A lone tyrosine is the only aromatic residue in a site otherwise rich in leucine, valine and alanine. The site belongs to a DUF1565 domain-containing protein from Methyloceanibacter, and the binder is a nanobody (VHH).

Target sequence: MTWYVDPKTGLDSNDGRTPETAFKTLSHAIGAASKGDTVLLAAGAYDQDLPRLVGAARVARVTVGVVGGH

Starting nanobody: EVQLVESGGGLVQPGGSLRLSCAASGRTSNILVMGWYRQAPGKGRELVAGILVLVNSTGYADSVKGRFTISRDNAKNTLYLQMNSLRPEDTAVYYCAFLRLGDGLSLDGAKDYWGQGTLVTVSS

Predicted structure:
């Protein structure tokens, strides 16, 4: 599965399945993702994520990428 | 492995400025987060400023916005924190930290790397 994060327009109450229904935070997408999933990040300010990423537990085997990237 | 070495700390009067440097060496590919954290005596460690590298997004703690600027020099593998208009409450040990992803940009195998810290004291 592929999950979308957009800090500008996204909401963590969204389903995260399309760019138009993206989650707001990377942290939420990581919690929703299963092993082998991919999380794609849109451009924007990740203010809610930055305090939580370093030192967080990492149990999901998730790939992180950029929307429109290769 | 990644090795991080901070420098630039010291004693400064309120209103003064300091520039912290964090020299990174080793395997510096696949970095998701580069950040400055601080810990004051008797308090927990908190984010000061960070970069989410894949999207080149910067963020700041509210307490430092407008006064501190995070930047990096990729050619030198160095992260900077310019601290202006320093206040006594900025007194802390400042740490550089990198979050490096595993192969294939995977959170599996991701590791946190921390420097030893550099002390900043803001006092009259």
């Amino acid at each position: 599965m592929t999950w979308y994060v957009d800090p500008k327009t996204g909401l963590d109450s969204n389903d995260g399945r399309t760019p138009e229904t993206a989650f707001k935070t990377l942290s939420h997408a990581i919690g929703a993702a299963s092993k082998g999933d991919t999380v794609l990040l849109a451009a924007g300010a990740y203010d809610q994520d930055l305090p939580r990423l370093v030192g967080a537990a990492r149990v999901a085997r998730v790939t992180v990428g950029v929307v429109g990237g290769h | 492995e990644v090795q991080l070495v901070e420098s630039g700390g010291g004693l400064v009067q309120p209103g003064g400025s300091l520039r912290l440097s964090c020299a990174a060496s080793g395997r510096t590919s696949n970095i998701l987060v580069m950040g400055w954290y601080r810990q004051a005596p008797g308090k927990g460690r908190e984010l000061v400023a960070g970069i989410l590298v894949l999207v080149n997004s910067t963020g700041y703690a509210d307490s430092v916005k407008g006064r501190f600027t995070i930047s990096r020099d990729n050619a030198k593998n160095t992260l900077y924190l310019q601290m202006n208009s320093l206040r006594p409450e900025d007194t802390a040990v400042y740490y550089c930290a990198f979050l490096r992803l595993g192969d294939g940009l995977s959170l599996d195998g991701a590791k946190d790397y921390w420097g030893q810290g550099t002390l900043v004291t803001v006092s009259s």

All structures and binding effects here are inferred by computation rather than observed. Numbering is sequential along each chain and follows no antibody scheme. Substitutions are always in the binder, and target residues are labelled as such. Each trial modifies the reference, the best design so far, which is initially the starting nanobody.

## Trial 1

Q: L32 in CDR1 grazes target L26 and V64. L107 in CDR3 rests on target I30 and V64 and forms a backbone hydrogen bond with target V62. What does L32H/L107I do?

A: It underperforms greatly in silico, and no reliable binding pose emerges. A polar histidine near hydrophobic residues, or a beta-branched isoleucine in leucine's place, could be responsible.

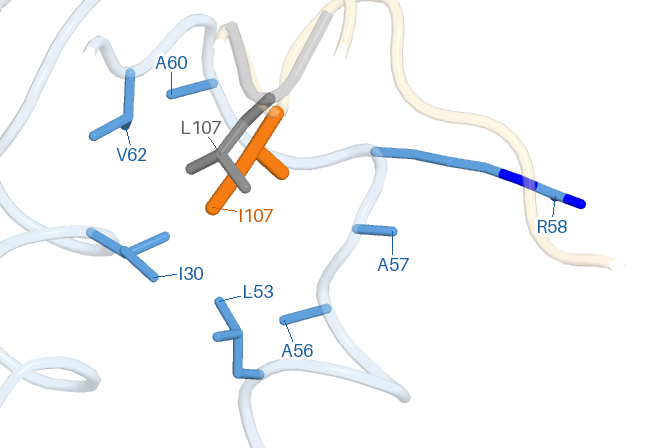
L107I near target I30 and V62, with the old side chain gray, the new one orange and target residues blue. Throughout, dashed lines are the polar contacts of just the one model drawn; the description keeps to bonds found in a majority of the models.

## Trial 2

Q: L32 makes only light contact, while L99 in CDR3 lies against target L53 and R58. How does L32F/L99V fare?

A: Predicted stability is about unchanged, so the reference stays. F32 reaches target L26, L53 and V64, while V99 shifts to target V54, which binder V33 releases. Gains and losses in packing may cancel.

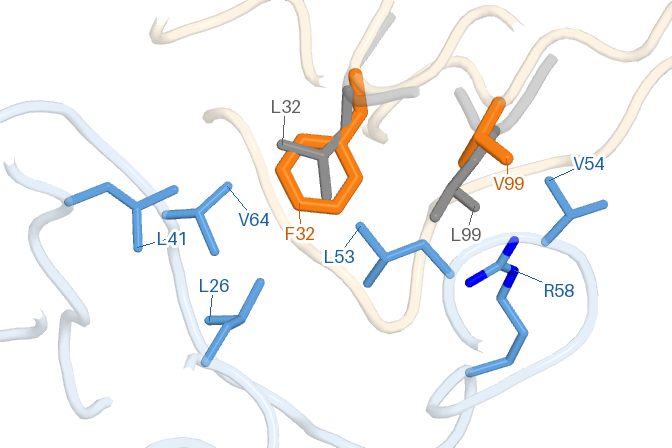
L32F/L99V with target L26, L53, V54, R58 and V64.

## Trial 3

Q: In CDR2, L54 contacts target V64, and G59 skims target D47 and L50. What follows from L54N/G59H?

A: The pair is predicted to destabilize the complex. H59 hydrogen-bonds to target D47 and meets target L50 and P51, while N54 moves to target V66. Placing an amide on that hydrophobic strand may cost more than the histidine adds.

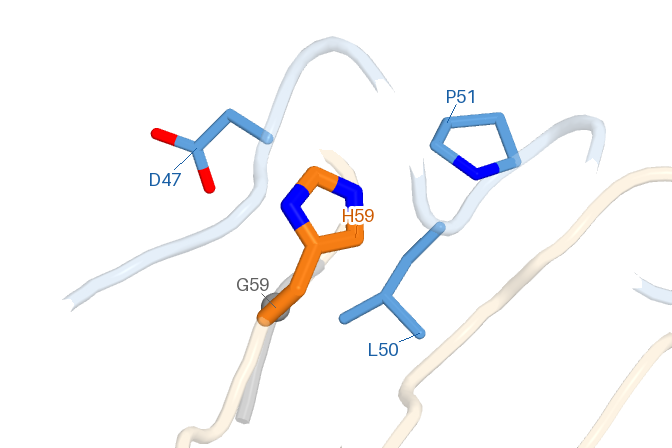
G59H beside target D47, L50 and P51.

## Trial 4

Q: G59 skims target D47 and L50, G104 brushes target T63, and L105 pairs its backbone with target V64. What about G59T/G104N/L105M?

A: This design outperforms in silico and becomes the reference, with all three substitutions kept. T59 hydrogen-bonds to target D47 and packs against target L50, while positions 104 and 105 keep their contacts. Binder S106 gains a hydrogen bond to the backbone of target V62. Threonine's hydroxyl and methyl plausibly suit adjacent acidic and hydrophobic residues, though its contribution is not isolated.

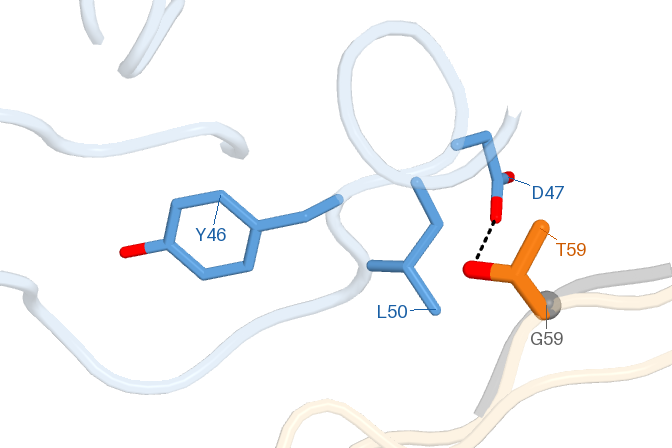
G59T beside target Y46, D47 and L50.

## Trial 5

Q: G50 scarcely meets target L50, S106 bonds to the backbone of target V62, and D108 forms a salt bridge with target R61. How does G50T/S106L/D108F compare?

A: It underperforms by a wide margin in silico and yields no dependable pose. Crowding at position 50 or removal of the charge facing target R61 might contribute, but there are no contacts to check.

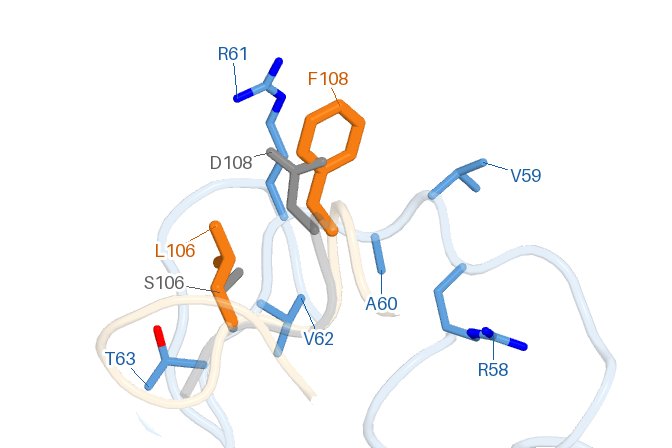
S106L/D108F near target R61, V62 and T63.

## Trial 6

Q: L52 sits against target Y46 and L50, A97 grazes target V54, and L99 contacts target L53 and R58. What does L52Y/A97G/L99V bring?

A: It is predicted to destabilize the complex greatly. Y52 additionally reaches target L26 and D49, but G97 has no stable contact, V99 keeps only target L53, and binder L54 leaves target V64 and G65. The ring may displace CDR2 while the smaller residues thin the CDR3 packing.

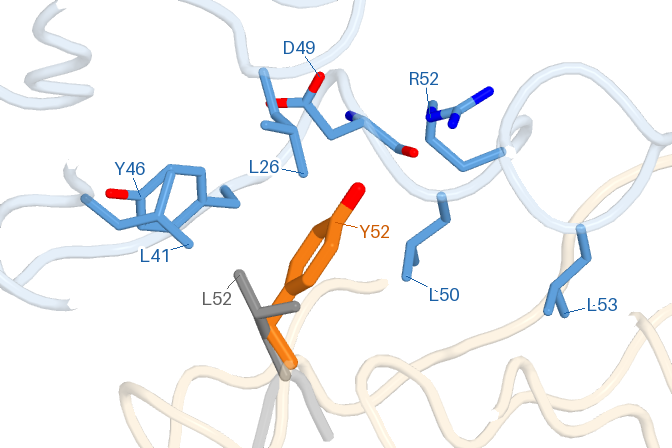
L52Y among target L26, Y46, D49 and L50.

## Trial 7

Q: L32 brushes target V64. D112 touches target V54, hydrogen-bonds to the backbone of target G55 and forms a salt bridge with target R58. What happens with L32V/D112E?

A: In silico, the pair underperforms heavily. V32 has no lasting contact, and E112 keeps the packing and salt bridge but loses the backbone bond. Aspartate's shorter reach may therefore matter beyond its charge, though V32 could share the blame.

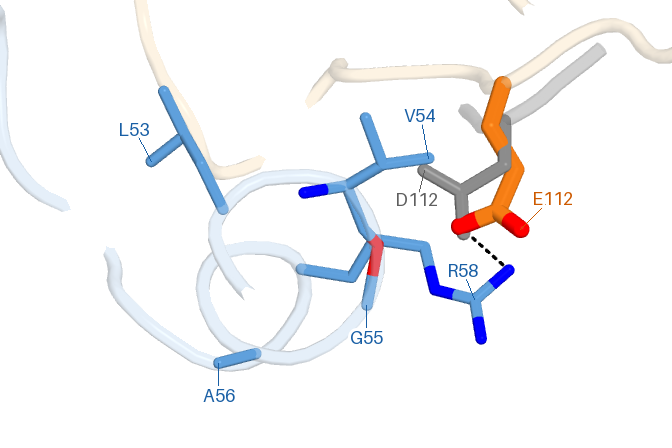
D112E beside target V54, G55 and R58.

## Trial 8

Q: V55 covers target L41, A43 and Y46, N104 skims target T63, and S106 bonds to target V62. How does V55Q/N104S/S106L perform?

A: It underperforms in silico. Q55 hydrogen-bonds to the backbone of target L41, S104 stays peripheral, and L106 meets target T63. Binder V33, L52 and L54 each lose a hydrophobic contact, suggesting that the longer side chains shift the fit.

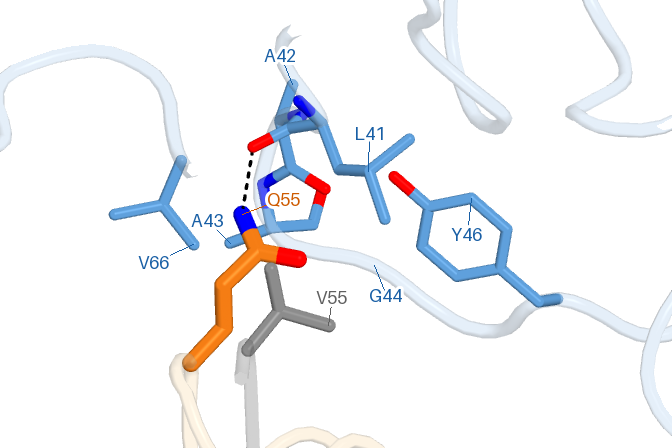
V55Q near target L41, A42, A43 and V66.

## Trial 9

Q: L52 rests on target Y46 and L50, T59 hydrogen-bonds to target D47, and S106 to target V62. What is the effect of L52F/T59L/S106L?

A: Together they are predicted to destabilize the complex. F52 adds target L41 and L53, L59 retains packing without the hydrogen bond, and L106 lies on target R61 and V62. The ring may be too bulky, or leucine a poor neighbor for the acidic target D47.

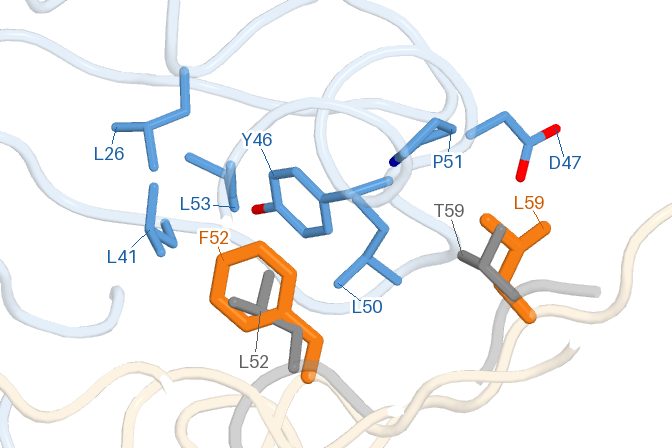
L52F/T59L with target L41, Y46, D47 and L50.

## Trial 10

Q: G50, T58 and L101 lightly touch target L50, D47 and V64, respectively. Where does G50S/T58V/L101V land?

A: It underperforms severely in silico. S50 adds no packing, and neither valine holds a contact. Binder V33 loses target L53, binder L52 loses target L50, and T59 switches its hydrogen bond to the backbone of target Y46. These marginal positions may help to place their neighbors.

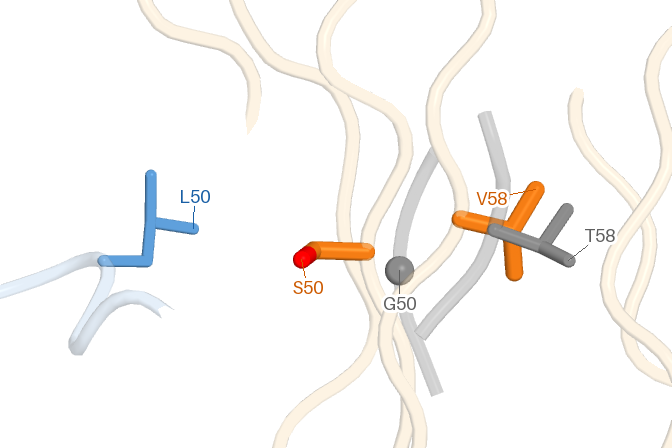
G50S/T58V with target L50.

## Trial 11

Q: L32 grazes target V64, V55 contacts target L41, A43 and Y46, and S106 bonds to target V62. What comes of L32I/V55I/S106R?

A: The set is predicted to destabilize the complex strongly. I32 disengages, I55 trades target L41 for V66, and R106 only skims target R61, V62 and T63. Repulsion between the new arginine and target R61 is one possible cause.

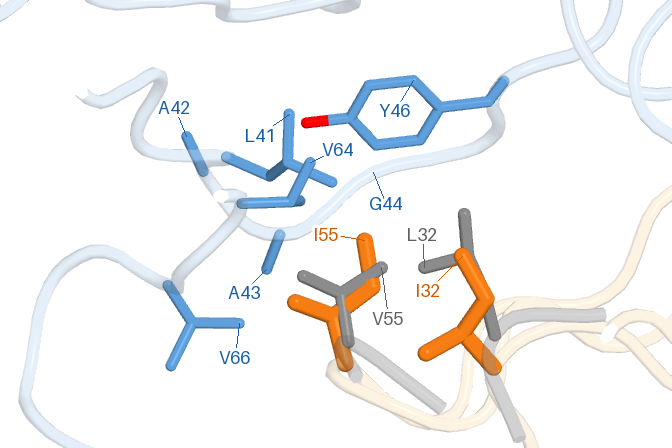
L32I/V55I with target A43, Y46, V64 and V66.

## Trial 12

Q: N104 brushes target T63, M105 pairs its backbone with target V64, and S106 bonds to target V62. What does N104G/M105F/S106T change?

A: It roughly matches the reference in silico and is not kept. G104 stays peripheral and F105 preserves the backbone bond, while T106 loses its hydrogen bond and binder D108 its salt bridge. This stretch seems to depend more on backbone pairing than on those side-chain bonds.

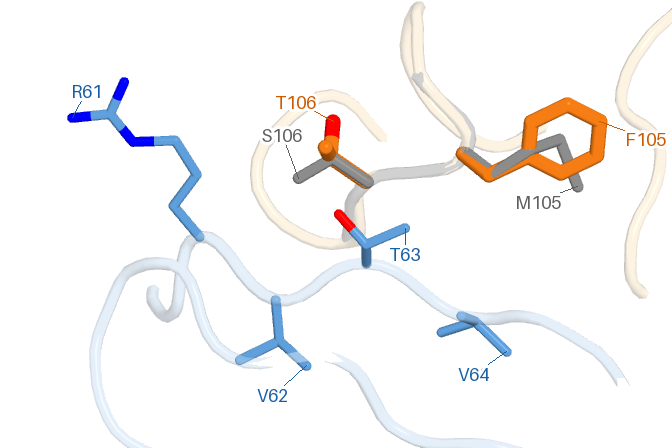
M105F/S106T along target R61, V62, T63 and V64.

## Trial 13

Q: S106 bonds to target V62, and D112 engages target V54, G55 and R58. How does S106I/D112L fare?

A: The design underperforms greatly in silico. I106 leans on target R61, and L112 keeps only target V54. Leucine can form neither of aspartate's polar interactions, which is the likelier cost because trial 12 tolerates losing the serine's bond.

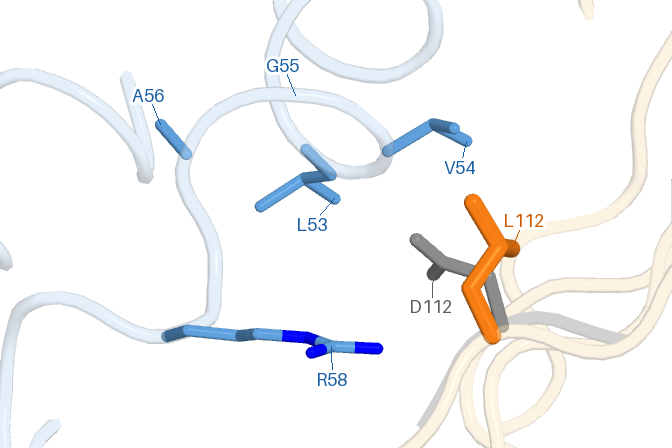
D112L beside target V54, G55 and R58.

## Trial 14

Q: L54 lies on target V64 and G65, while D112 holds target V54, G55 and R58. What follows from L54P/D112P?

A: The two prolines are predicted to destabilize the complex. P54 merely grazes target V66, and P112 target V54. Lost packing and polar bonds probably contribute, and proline's rigid ring may also distort the loops.

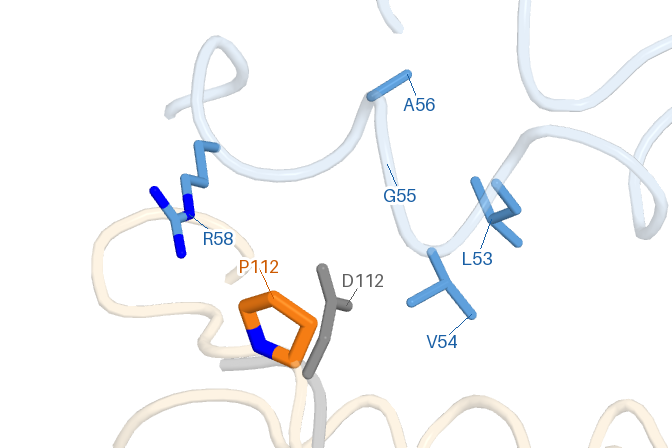
D112P near target V54, G55 and R58.

## Trial 15

Q: V55 sits against target L41, A43 and Y46, and T58 skims target D47. What about V55M/T58S?

A: This pair underperforms in silico. M55 settles on target A42, A43 and V66, and S58 brushes target A45. Together with trials 8 and 11, this suggests that compact valine fits position 55 better than larger residues, although none is tested alone.

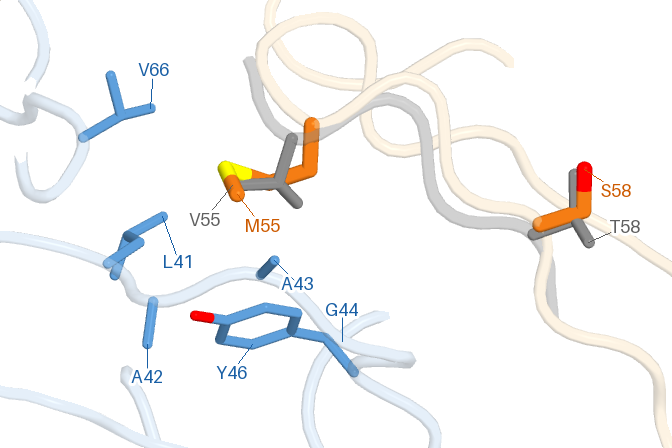
V55M/T58S with target L41, A42, A43 and V66.

## Trial 16

Q: L52 contacts target Y46 and L50, and N104 lightly touches target T63. What does L52G/N104P do?

A: It underperforms drastically in silico, with no trustworthy pose. Glycine presumably leaves a gap against the target's tyrosine and leucine, while proline may strain CDR3 just before its paired backbone.

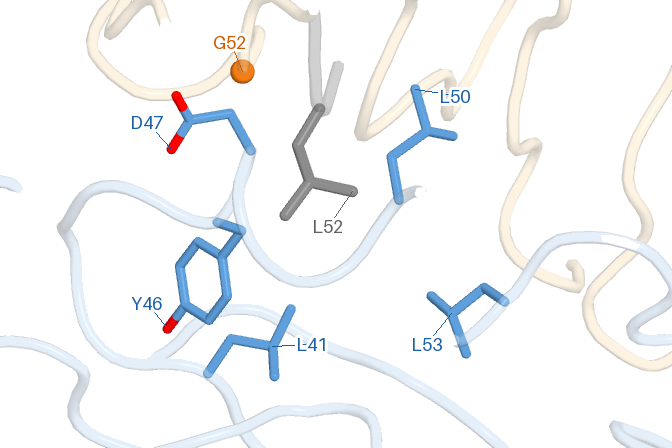
L52G near target Y46 and L50.

## Trial 17

Q: L52 contacts target Y46 and L50, and S106 bonds to the backbone of target V62. How does L52V/S106M compare?

A: The pair is predicted to stabilize the complex, and both substitutions enter the reference. V52 keeps both partners, and M106 lies against target R61. Binder Y37 gains a bond to the backbone of target L50, V55 shifts from target Y46 to A42 and V66, and T59 loses its bond to target D47. Valine may let CDR2 settle closer while flexible methionine follows the arginine's aliphatic stem, but their effects cannot be separated.

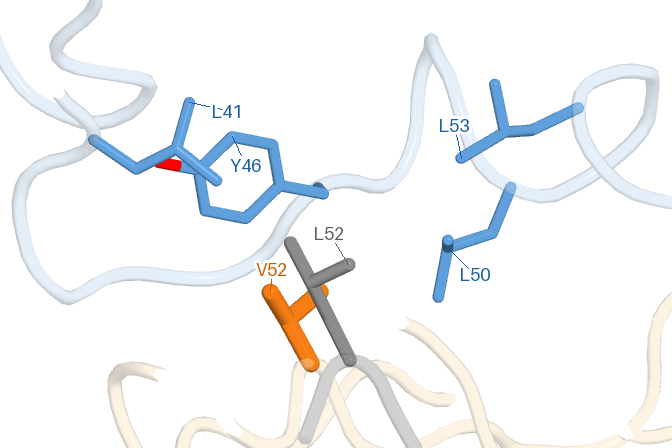
L52V among target L41, Y46, L50 and L53.

## Trial 18

Q: V33 touches target L50 and V54. T59 spans target A45, Y46, D47 and L50, bonding to the tyrosine's backbone, and M105 pairs with target V64. What happens with V33A/T59G/M105N?

A: In silico, it underperforms by a large margin. A33 contacts only target L53, and G59 scarcely reaches the target. N105 adds a second bond to the backbone of target V64, apparently too little to offset the lost packing.

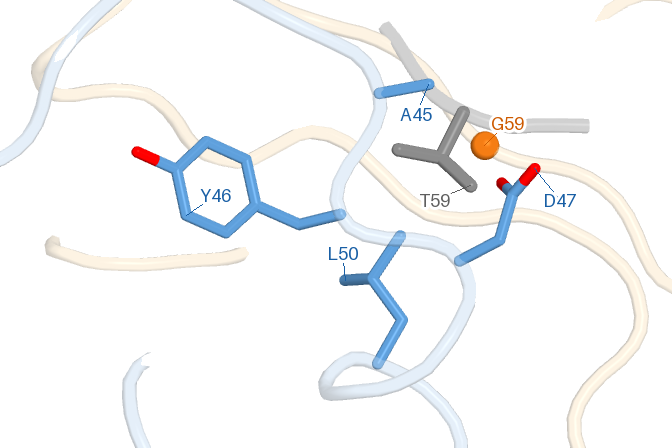
T59G beside target A45, Y46, D47 and L50.

## Trial 19

Q: L32 grazes target L26, L41, L53 and V64, and S57 hydrogen-bonds to the backbone of target G44. What is the effect of L32Y/S57G?

A: It is predicted to destabilize the complex greatly. Y32 packs against all four hydrophobic residues, but G57 loses the hydrogen bond and binder L101 leaves target V64. Since phenylalanine at position 32 is tolerated in trial 2, the missing serine or a buried tyrosine hydroxyl seems likelier to blame than ring size.

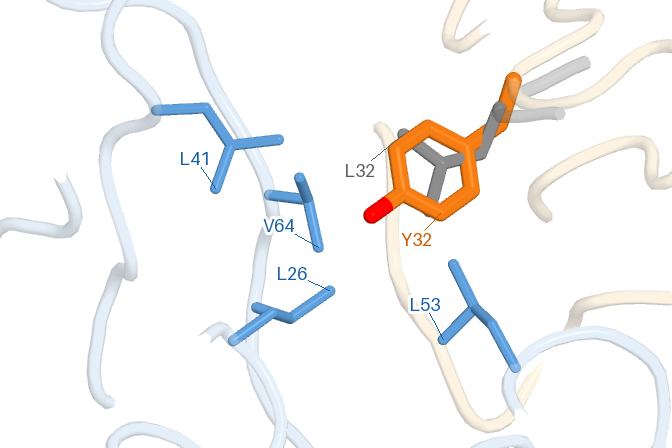
L32Y among target L26, L41, L53 and V64.

## What the target wants

The best design comes from trial 17 and carries L52V/G59T/G104N/L105M/S106M. It far outperforms the start in silico, and its interface is predicted with moderate confidence.

Final nanobody: EVQLVESGGGLVQPGGSLRLSCAASGRTSNILVMGWYRQAPGKGRELVAGIVVLVNSTTYADSVKGRFTISRDNAKNTLYLQMNSLRPEDTAVYYCAFLRLGDNMMLDGAKDYWGQGTLVTVSS

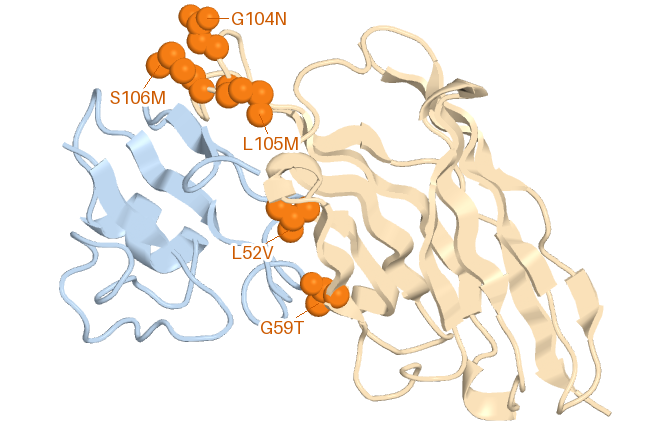
The final complex, with the target pale blue, the binder pale orange and the side chains that differ from the start as orange spheres.

The predictions favor modest hydrophobic side chains combined with hydrogen bonds to the target's backbone. Every trial combines substitutions, so preferences at single positions remain inferences.

In CDR2, they favor V52 against target Y46 and L50, L54 along target V64 to V66, and V55 against target L41 to A43. The small hydroxyl-bearing S57 and T59 bond to the backbones of target G44 and Y46.

In CDR3, M105, L107 and D108 pair their backbones with target V64, V62 and A60, while M106 covers target R61 and L107 also meets target I30. Binder V33 and the framework residues Y37, L47 and W114 enclose target L50, P51 and V54. Aspartate remains the favored residue at 112, although the final model shows it only packing against target V54 and G55.

The predictions disfavor designs with rings or glycine at binder position 52, asparagine or proline at 54, larger residues at 55, glycine at 57 or 59, arginine at 106, or replacements for D112. Extra contacts from a bigger side chain do not by themselves signal a better predicted fit.